# Fitting a nanobody to ribosomal protein eL27

A methionine on a beta strand offers its flexible, greasy side chain at the heart of this site, with a leucine, a proline and several basic residues around it. The target is eL27, a large ribosomal subunit protein from swimming crabs (Portuninae), and the binder is a nanobody. All structures and binding effects here come from calculation, not experiment.

Target sequence: MVKVYKPGRVVILLTGKQAGKKAIVIKSNDEGTQDRPYEHGLVAGIERYPRKVTKSMSKKKIARRSKIKPFVRIVNLKHVMPTRYTATDIVFDKVEINKEILKDPARRKKARRMVKAKLEERYKSGKNRWLFQKLRF

Starting nanobody: EVQLVESGGGLVQAGGSLRLSCAASGSTIRPLLMRWYRQAPGKQRELVASILNGRLTDYVDSVKGRFTISRDNAENTLYLQMNSLKPEDTAVYYCWDFYRLRRNKDYWGQGTQVTVSS

Folding the sequences together gives this model.
Amino acid sequence: MVKVYKPGRVVILLTGKQAGKKAIVIKSNDEGTQDRPYEHGLVAGIERYPRKVTKSMSKKKIARRSKIKPFVRIVNLKHVMPTRYTATDIVFDKVEINKEILKDPARRKKARRMVKAKLEERYKSGKNRWLFQKLRF
Amino acid sequence: EVQLVESGGGLVQAGGSLRLSCAASGSTIRPLLMRWYRQAPGKQRELVASILNGRLTDYVDSVKGRFTISRDNAENTLYLQMNSLKPEDTAVYYCWDFYRLRRNKDYWGQGTQVTVSS
Repeated sequence: MVKVYKPGRVVILLTGKQAGKKAIVIKSNDEGTQDRPYEHGLVAGIERYPRKVTKSMSKKKIARRSKIKPFVRIVNLKHVMPTRYTATDIVFDKVEINKEILKDPARRKKARRMVKAKLEERYKSGKNRWLFQKLRF
Repeated sequence: EVQLVESGGGLVQAGGSLRLSCAASGSTIRPLLMRWYRQAPGKQRELVASILNGRLTDYVDSVKGRFTISRDNAENTLYLQMNSLKPEDTAVYYCWDFYRLRRNKDYWGQGTQVTVSS
């Protein structure tokens, strides 16, 4: 069996609140589960992308423009487009970021903060540049 | 209601080529995402290729460089050009269309058989 949605795979969401946004697959269930009998996956992504910055901007302005609004959710894998990009170098803590935490608002909020921190760190380091650019299509 | 009809399947010797077509009827809007799937005897259906909005493509590793997915914008027809065919490409090939603007509905074709002999 060939696994299309390997952990780290970057996908584009096609439906829901985050339609058009990029996300990283954390875990996929390509054959479904009893509670979700369809291909689904846990993804972490970017709802609001960082804005452009220049060297002439103040440090405070650069910091504001470099912020990322994250999301963590379960998606139907039929409604995503896989891309050639991977972000396996961005490692998420699966104890704190998993399917079960999405049921608890407090744990969801913590998970989003952790995803935000990881993504902002990666953005500031200049790695995975395509991930942080808005798609035009 | 949208109907998908595949054509172009058949028997071909290893190393040969086939071009599959999938014609859509019953909609005046174009699907957002189109895919080819295949199912070999005794195996699960697998994704082969995807095309988003007629431009962005992706392929399963086993067919990269050999298969090309494309869309005819004028006739709303999906194609799969299959070159350098191998016996392991033998399967029923299904087209699949996804319409975000039709309340996120997806549609399947009935399939076309591709058989690659050695």

Numbering runs sequentially along each chain, without an antibody scheme. Of the nanobody's binding loops, CDR1 starts against target Tyr5, Leu14, Lys78 and Val80, CDR2 centers on target Met81, and CDR3 reaches target Leu14, Thr15, Lys78 and His79. Each step alters the working design, the best nanobody so far, and is judged against it.

## Step 1: leucine 56 to methionine

Leu56 in CDR2 rests against target Met81. The swap to methionine is computed to be neutral and is not kept. Met56 also reaches target Ile12, but the added contact brings no evident benefit.

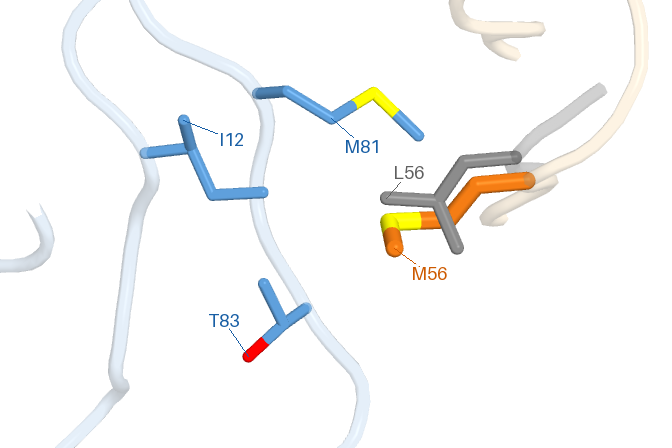
Leucine 56 to methionine, with the old side chain gray, the new one orange, and target Ile12, Met81 and Thr83 blue. In every panel, a dashed line is a polar contact in that particular model; only those that persist from model to model count as bonds in the text.

## Step 2: leucine 52 to phenylalanine

Leu52 in CDR2 lies against target Leu14 and Met81. Phenylalanine here is computed to be strongly unfavorable. No reliable bound arrangement emerges, so poor accommodation of the larger ring is only a guess.

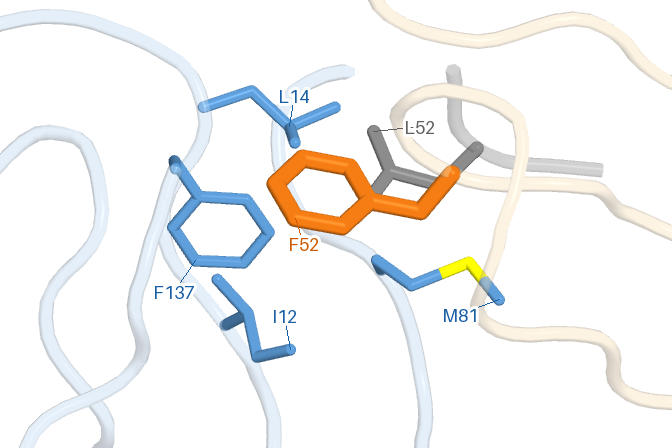
Leucine 52 to phenylalanine, near target Leu14, Met81 and Phe137.

## Step 3: leucine 33 to valine

Leu33 in CDR1 contacts target Leu14. Shortening it to valine is computed to be favorable, and Val33 enters the working design.

Valine still meets target Leu14, while binder Leu52 loses that contact, binder Leu56 eases off target Met81, and binder Arg100 loses its hydrogen bond to the target backbone. These losses do not explain the gain; perhaps a compact, beta-branched side chain seats the loop more comfortably.

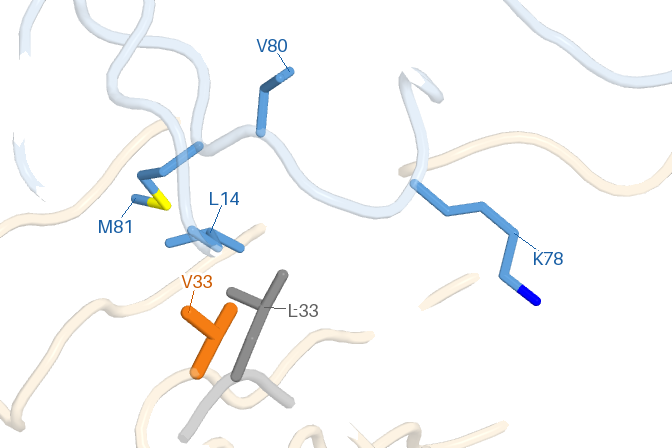
Leucine 33 to valine, near target Leu14, Val80 and Met81.

## Step 4: arginine 100 to isoleucine

Arg100 in CDR3 now only grazes target Leu14, Ala19 and Phe137. Isoleucine is computed to be unfavorable. It brushes target Leu14 and Thr15, which explains little, though a largely exposed position may prefer a charged side chain.

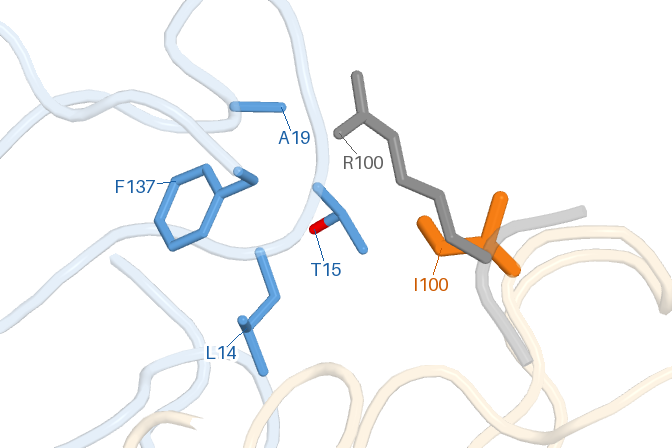
Arginine 100 to isoleucine, with target Leu14, Thr15, Ala19 and Phe137.

## Step 5: tryptophan 96 to tyrosine

Trp96 in CDR3 leans on target Lys78. Tyrosine is computed to make little difference, so tryptophan stays. The smaller ring skims target Lys78 and His79, and binder Asp106 loses its salt bridge to that lysine, suggesting that the bridge contributes little.

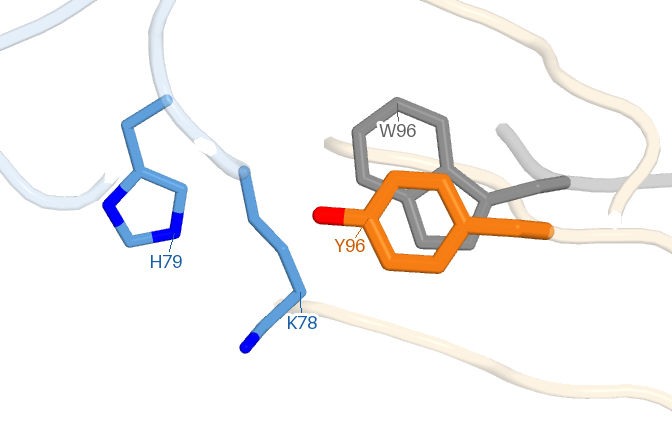
Tryptophan 96 to tyrosine, beside target Lys78 and His79.

## Step 6: aspartate 58 to phenylalanine and phenylalanine 98 to leucine

Asp58 in CDR2 forms a salt bridge with target Arg9 and touches Pro82 and Thr83. Phe98 in CDR3 covers target Leu14, Thr15 and His79. Together, the swaps are computed to be strongly favorable, and both join the working design.

Phe58 lies against target Val4, Arg9, Pro82 and Thr83, while Leu98 retains target Leu14 and His79. A ring covering proline and the flank of arginine may repay the lost charge pair, but neither swap can be credited alone.

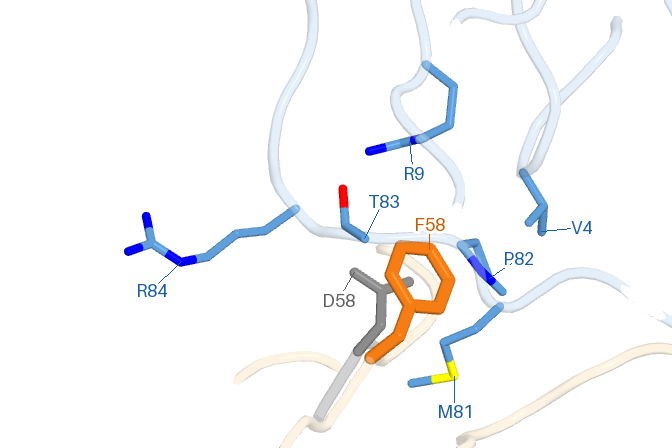
Aspartate 58 to phenylalanine, among target Val4, Arg9, Pro82 and Thr83.

## Step 7: aspartate 106 to asparagine

Asp106 in CDR3 by now scarcely reaches target Lys78. The swap to uncharged asparagine is computed to be neutral and is set aside. Asn106 has no lasting target contact, so the charge here appears dispensable.

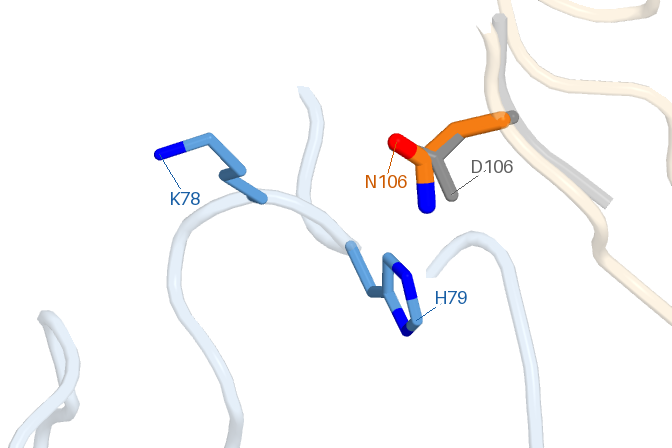
Aspartate 106 to asparagine, with target Lys78 and His79.

## Step 8: leucine 56 to glycine and phenylalanine 58 to methionine

Binder Leu56 again rests on target Met81, and binder Phe58 spans target Val4, Arg9, Pro82 and Thr83. This pair is computed to be strongly unfavorable. Gly56 hardly meets its old partner, and Met58 keeps only target Pro82. Lost nonpolar burial and glycine's flexibility could both contribute.

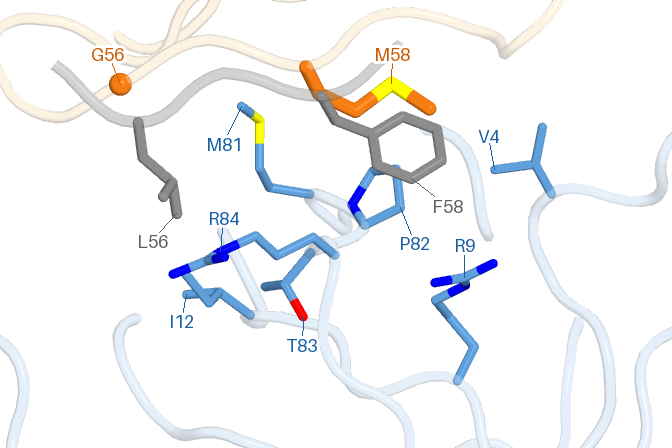
Leucine 56 to glycine and phenylalanine 58 to methionine, with target Val4, Arg9, Met81 and Pro82.

## Step 9: tryptophan 96 to phenylalanine

Binder Trp96 now makes only glancing contact with target Lys78. Phenylalanine is computed to be unfavorable. It finds no stable partner, and binder Leu32 and Asn104 release target Leu14 and Thr15. Since tyrosine is tolerated in an earlier design, a ring bearing a polar group may help support the loops.

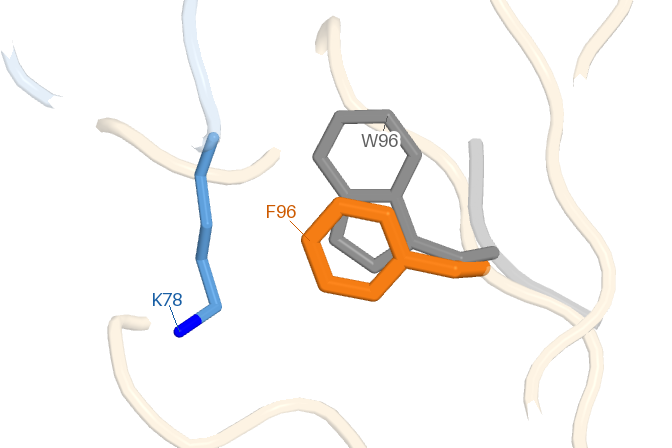
Tryptophan 96 to phenylalanine, with target Lys78.

## Step 10: arginine 35 to methionine

Arg35 in CDR1 donates hydrogen bonds to the backbone of target Lys78 and Val80. Replacing it with methionine is computed to be unfavorable.

The nanobody shifts: its Met35 and Val33 meet target Met81, its Leu47 target Pro82, and its Leu56 target Trp130. Meanwhile binder Leu32, Gln44 and Asn104 lose their contacts. The hydrogen bonds probably fix the orientation in a way that greasy contacts cannot.

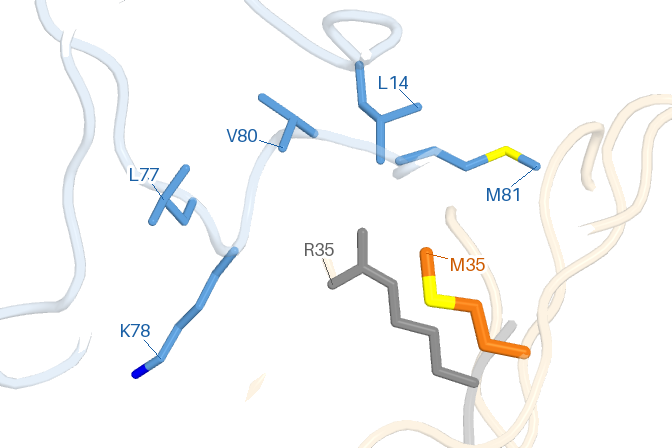
Arginine 35 to methionine, near target Lys78, Val80 and Met81.

## Step 11: serine 50 to leucine and asparagine 53 to tyrosine

In CDR2, Ser50 touches target Met81 and Asn53 touches target Phe137. Enlarging both is computed to be strongly unfavorable.

Leu50 adds target Pro82, Tyr53 has no settled contact, and binder Arg55 gains a hydrogen bond to the backbone of target Arg136. However, binder Arg35 loses its bond to target Val80, and binder Gln44 and Asn104 disengage. Extra bulk at either position may displace the nanobody.

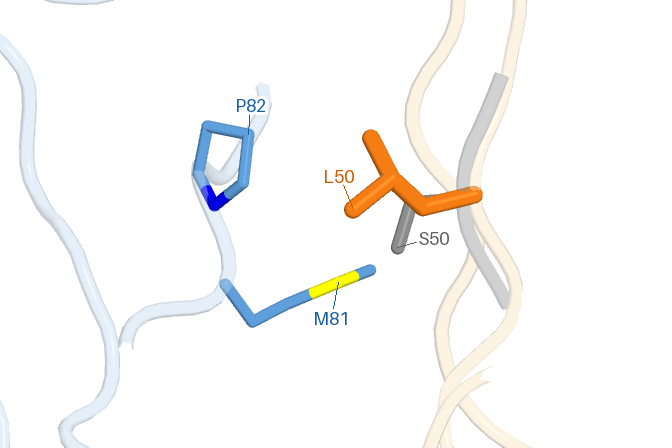
Serine 50 to leucine, beside target Met81 and Pro82.

## Step 12: leucine 56 to tyrosine

Binder Leu56 sits against target Met81. Tyrosine is computed to be about equivalent, and leucine remains. The ring skims target Met81, Leu135 and Arg136, while framework Gln44 gains a hydrogen bond to target Glu31. This position seems to have room for varied large side chains.

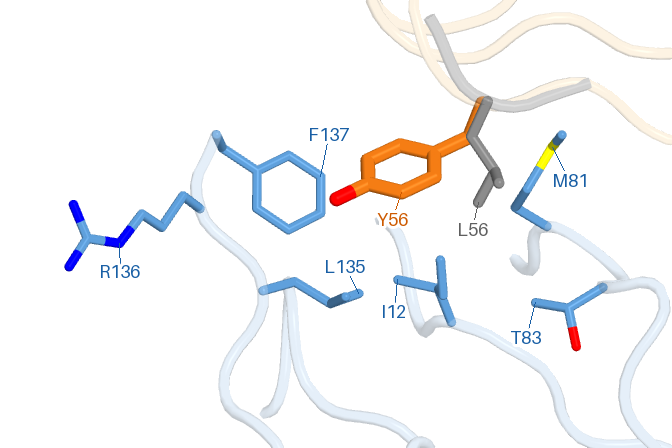
Leucine 56 to tyrosine, near target Met81, Leu135 and Arg136.

## Step 13: isoleucine 51 to tryptophan and leucine 56 to methionine

In CDR2, Ile51 grazes target Met81 and Leu56 presses on it. The double swap is computed to be unfavorable.

Trp51 remains marginal and Met56 spreads over target Ile12, Met81, Thr83 and Trp130, but binder Leu32 and Asn104 lose their contacts. Methionine alone is neutral in the starting design, so suspicion falls, without proof, on the bulky tryptophan.

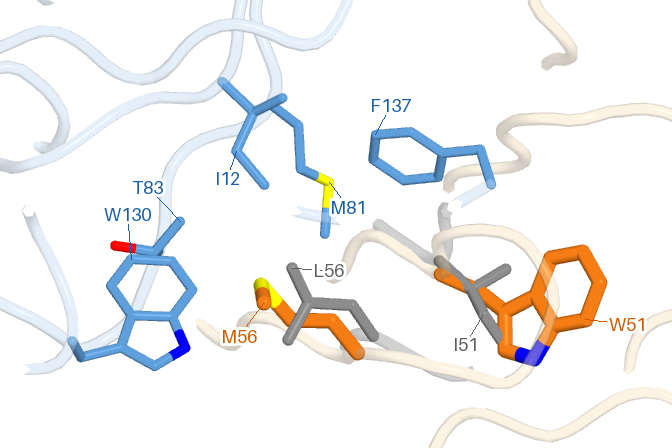
Isoleucine 51 to tryptophan and leucine 56 to methionine, with target Ile12, Met81, Thr83 and Trp130.

## Step 14: asparagine 53 to glutamine

Binder Asn53 contacts target Phe137. The longer glutamine is computed to be neutral and is not adopted. That contact disappears, as does the one between binder Gln44 and target Glu31, suggesting that neither is essential.

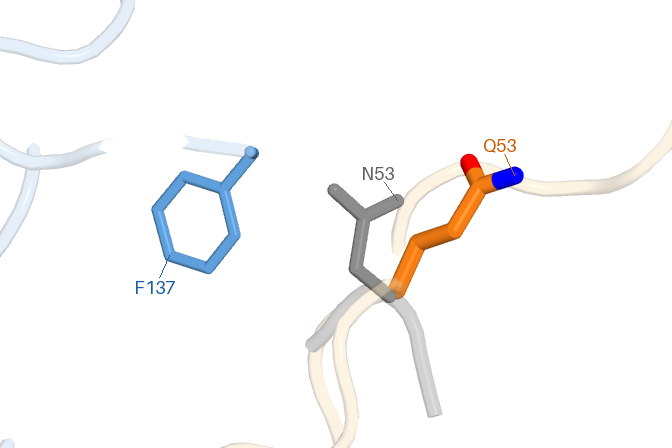
Asparagine 53 to glutamine, with target Phe137.

## Step 15: leucine 52 to aspartate and threonine 57 to serine

In CDR2, Leu52 now nestles against target Met81 and Phe137, while Thr57 just brushes the methionine. The combination is computed to be strongly unfavorable.

Both new residues touch those partners only lightly, and binder Leu32 leaves target Leu14. A charge beside nonpolar groups is the likelier cause, because it sheds water without compensation, though serine's share is untested.

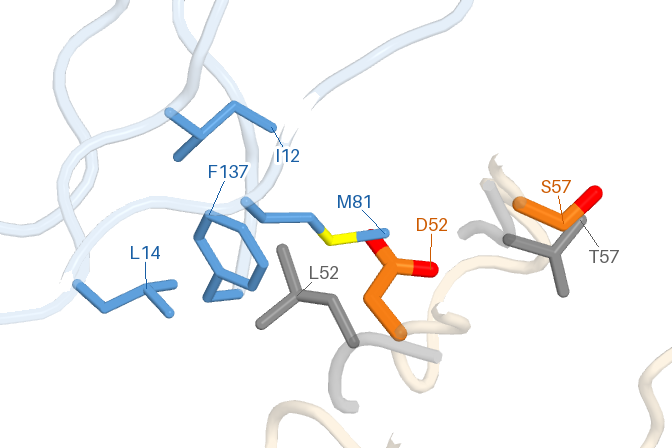
Leucine 52 to aspartate and threonine 57 to serine, near target Leu14, Met81 and Phe137.

## Step 16: asparagine 104 to serine

Asn104 in CDR3 rests on target Thr15. Serine is computed to change little, so asparagine stays. The shorter side chain scarcely reaches the threonine, implying that this contact is minor by itself.

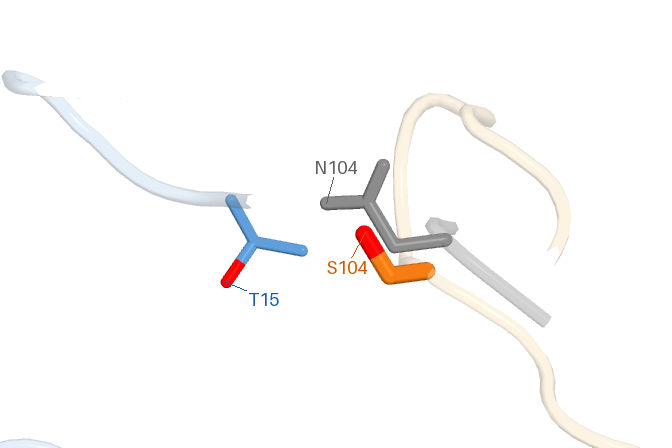
Asparagine 104 to serine, beside target Thr15.

## Step 17: leucine 52 to phenylalanine and phenylalanine 58 to tryptophan

Binder Leu52 meets target Met81 and Phe137, and binder Phe58 covers target Val4, Arg9, Pro82 and Thr83. These swaps are computed to be strongly unfavorable.

Phe52 adds target Leu14, while Trp58 loses target Arg9. Given step 2, a poor fit of phenylalanine at position 52 could suffice, leaving the tryptophan's effect uncertain.

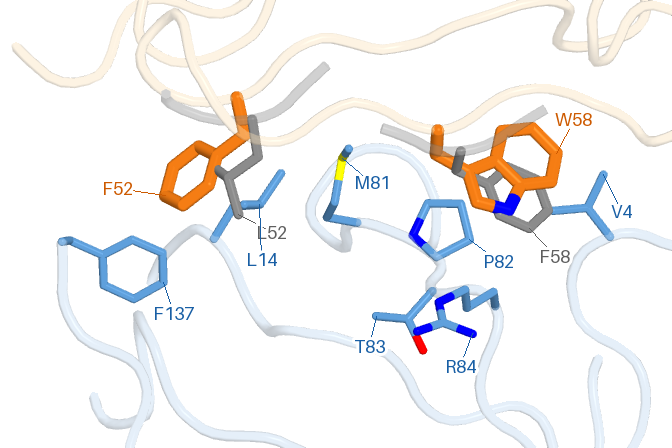
Leucine 52 to phenylalanine and phenylalanine 58 to tryptophan, with target Leu14, Met81, Pro82 and Phe137.

## The resulting design

The best design overall is the one from step 6, carrying leucine 33 to valine, aspartate 58 to phenylalanine and phenylalanine 98 to leucine. It is computed to be strongly favorable relative to the start, with a confidently predicted interface.

Final nanobody: EVQLVESGGGLVQAGGSLRLSCAASGSTIRPLVMRWYRQAPGKQRELVASILNGRLTFYVDSVKGRFTISRDNAENTLYLQMNSLKPEDTAVYYCWDLYRLRRNKDYWGQGTQVTVSS

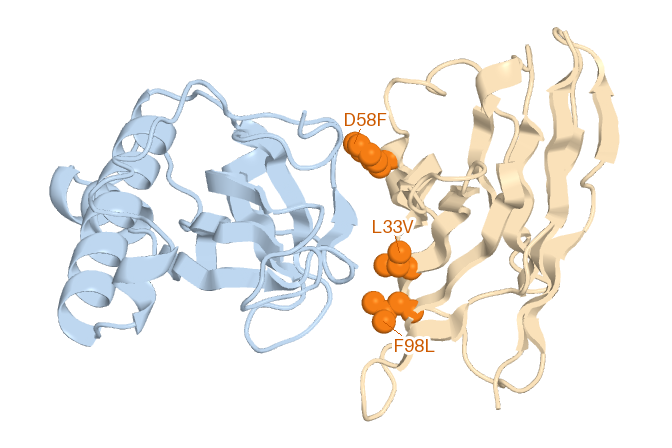
The final complex, with the target pale blue, the nanobody pale orange, and side chains that differ from the start as orange spheres.

## What eL27 wants from a binder

The predictions favor nonpolar side chains of the proper size. On the nanobody, that means valine at 33 against target Leu14, leucine at 52 against target Met81 and Phe137, and the pairing of phenylalanine at 58, over target Arg9 and Pro82, with leucine at 98, beside target Leu14 and His79. They also favor keeping binder Arg35 for its hydrogen bonds to the target backbone, and binder Trp96 and Arg100 despite their light contact.

Binder position 56 accepts leucine, methionine or tyrosine, and positions 53, 104 and 106 tolerate conservative polar swaps. The predictions discourage phenylalanine at 52 or 96, methionine at 35 and isoleucine at 100. Less certainly, since the evidence comes from paired swaps, they discourage charge at 52, bulk at 50 or 51, and trimming 56 and 58. Extra contacts alone do not assure better predicted binding, especially when established ones are lost elsewhere.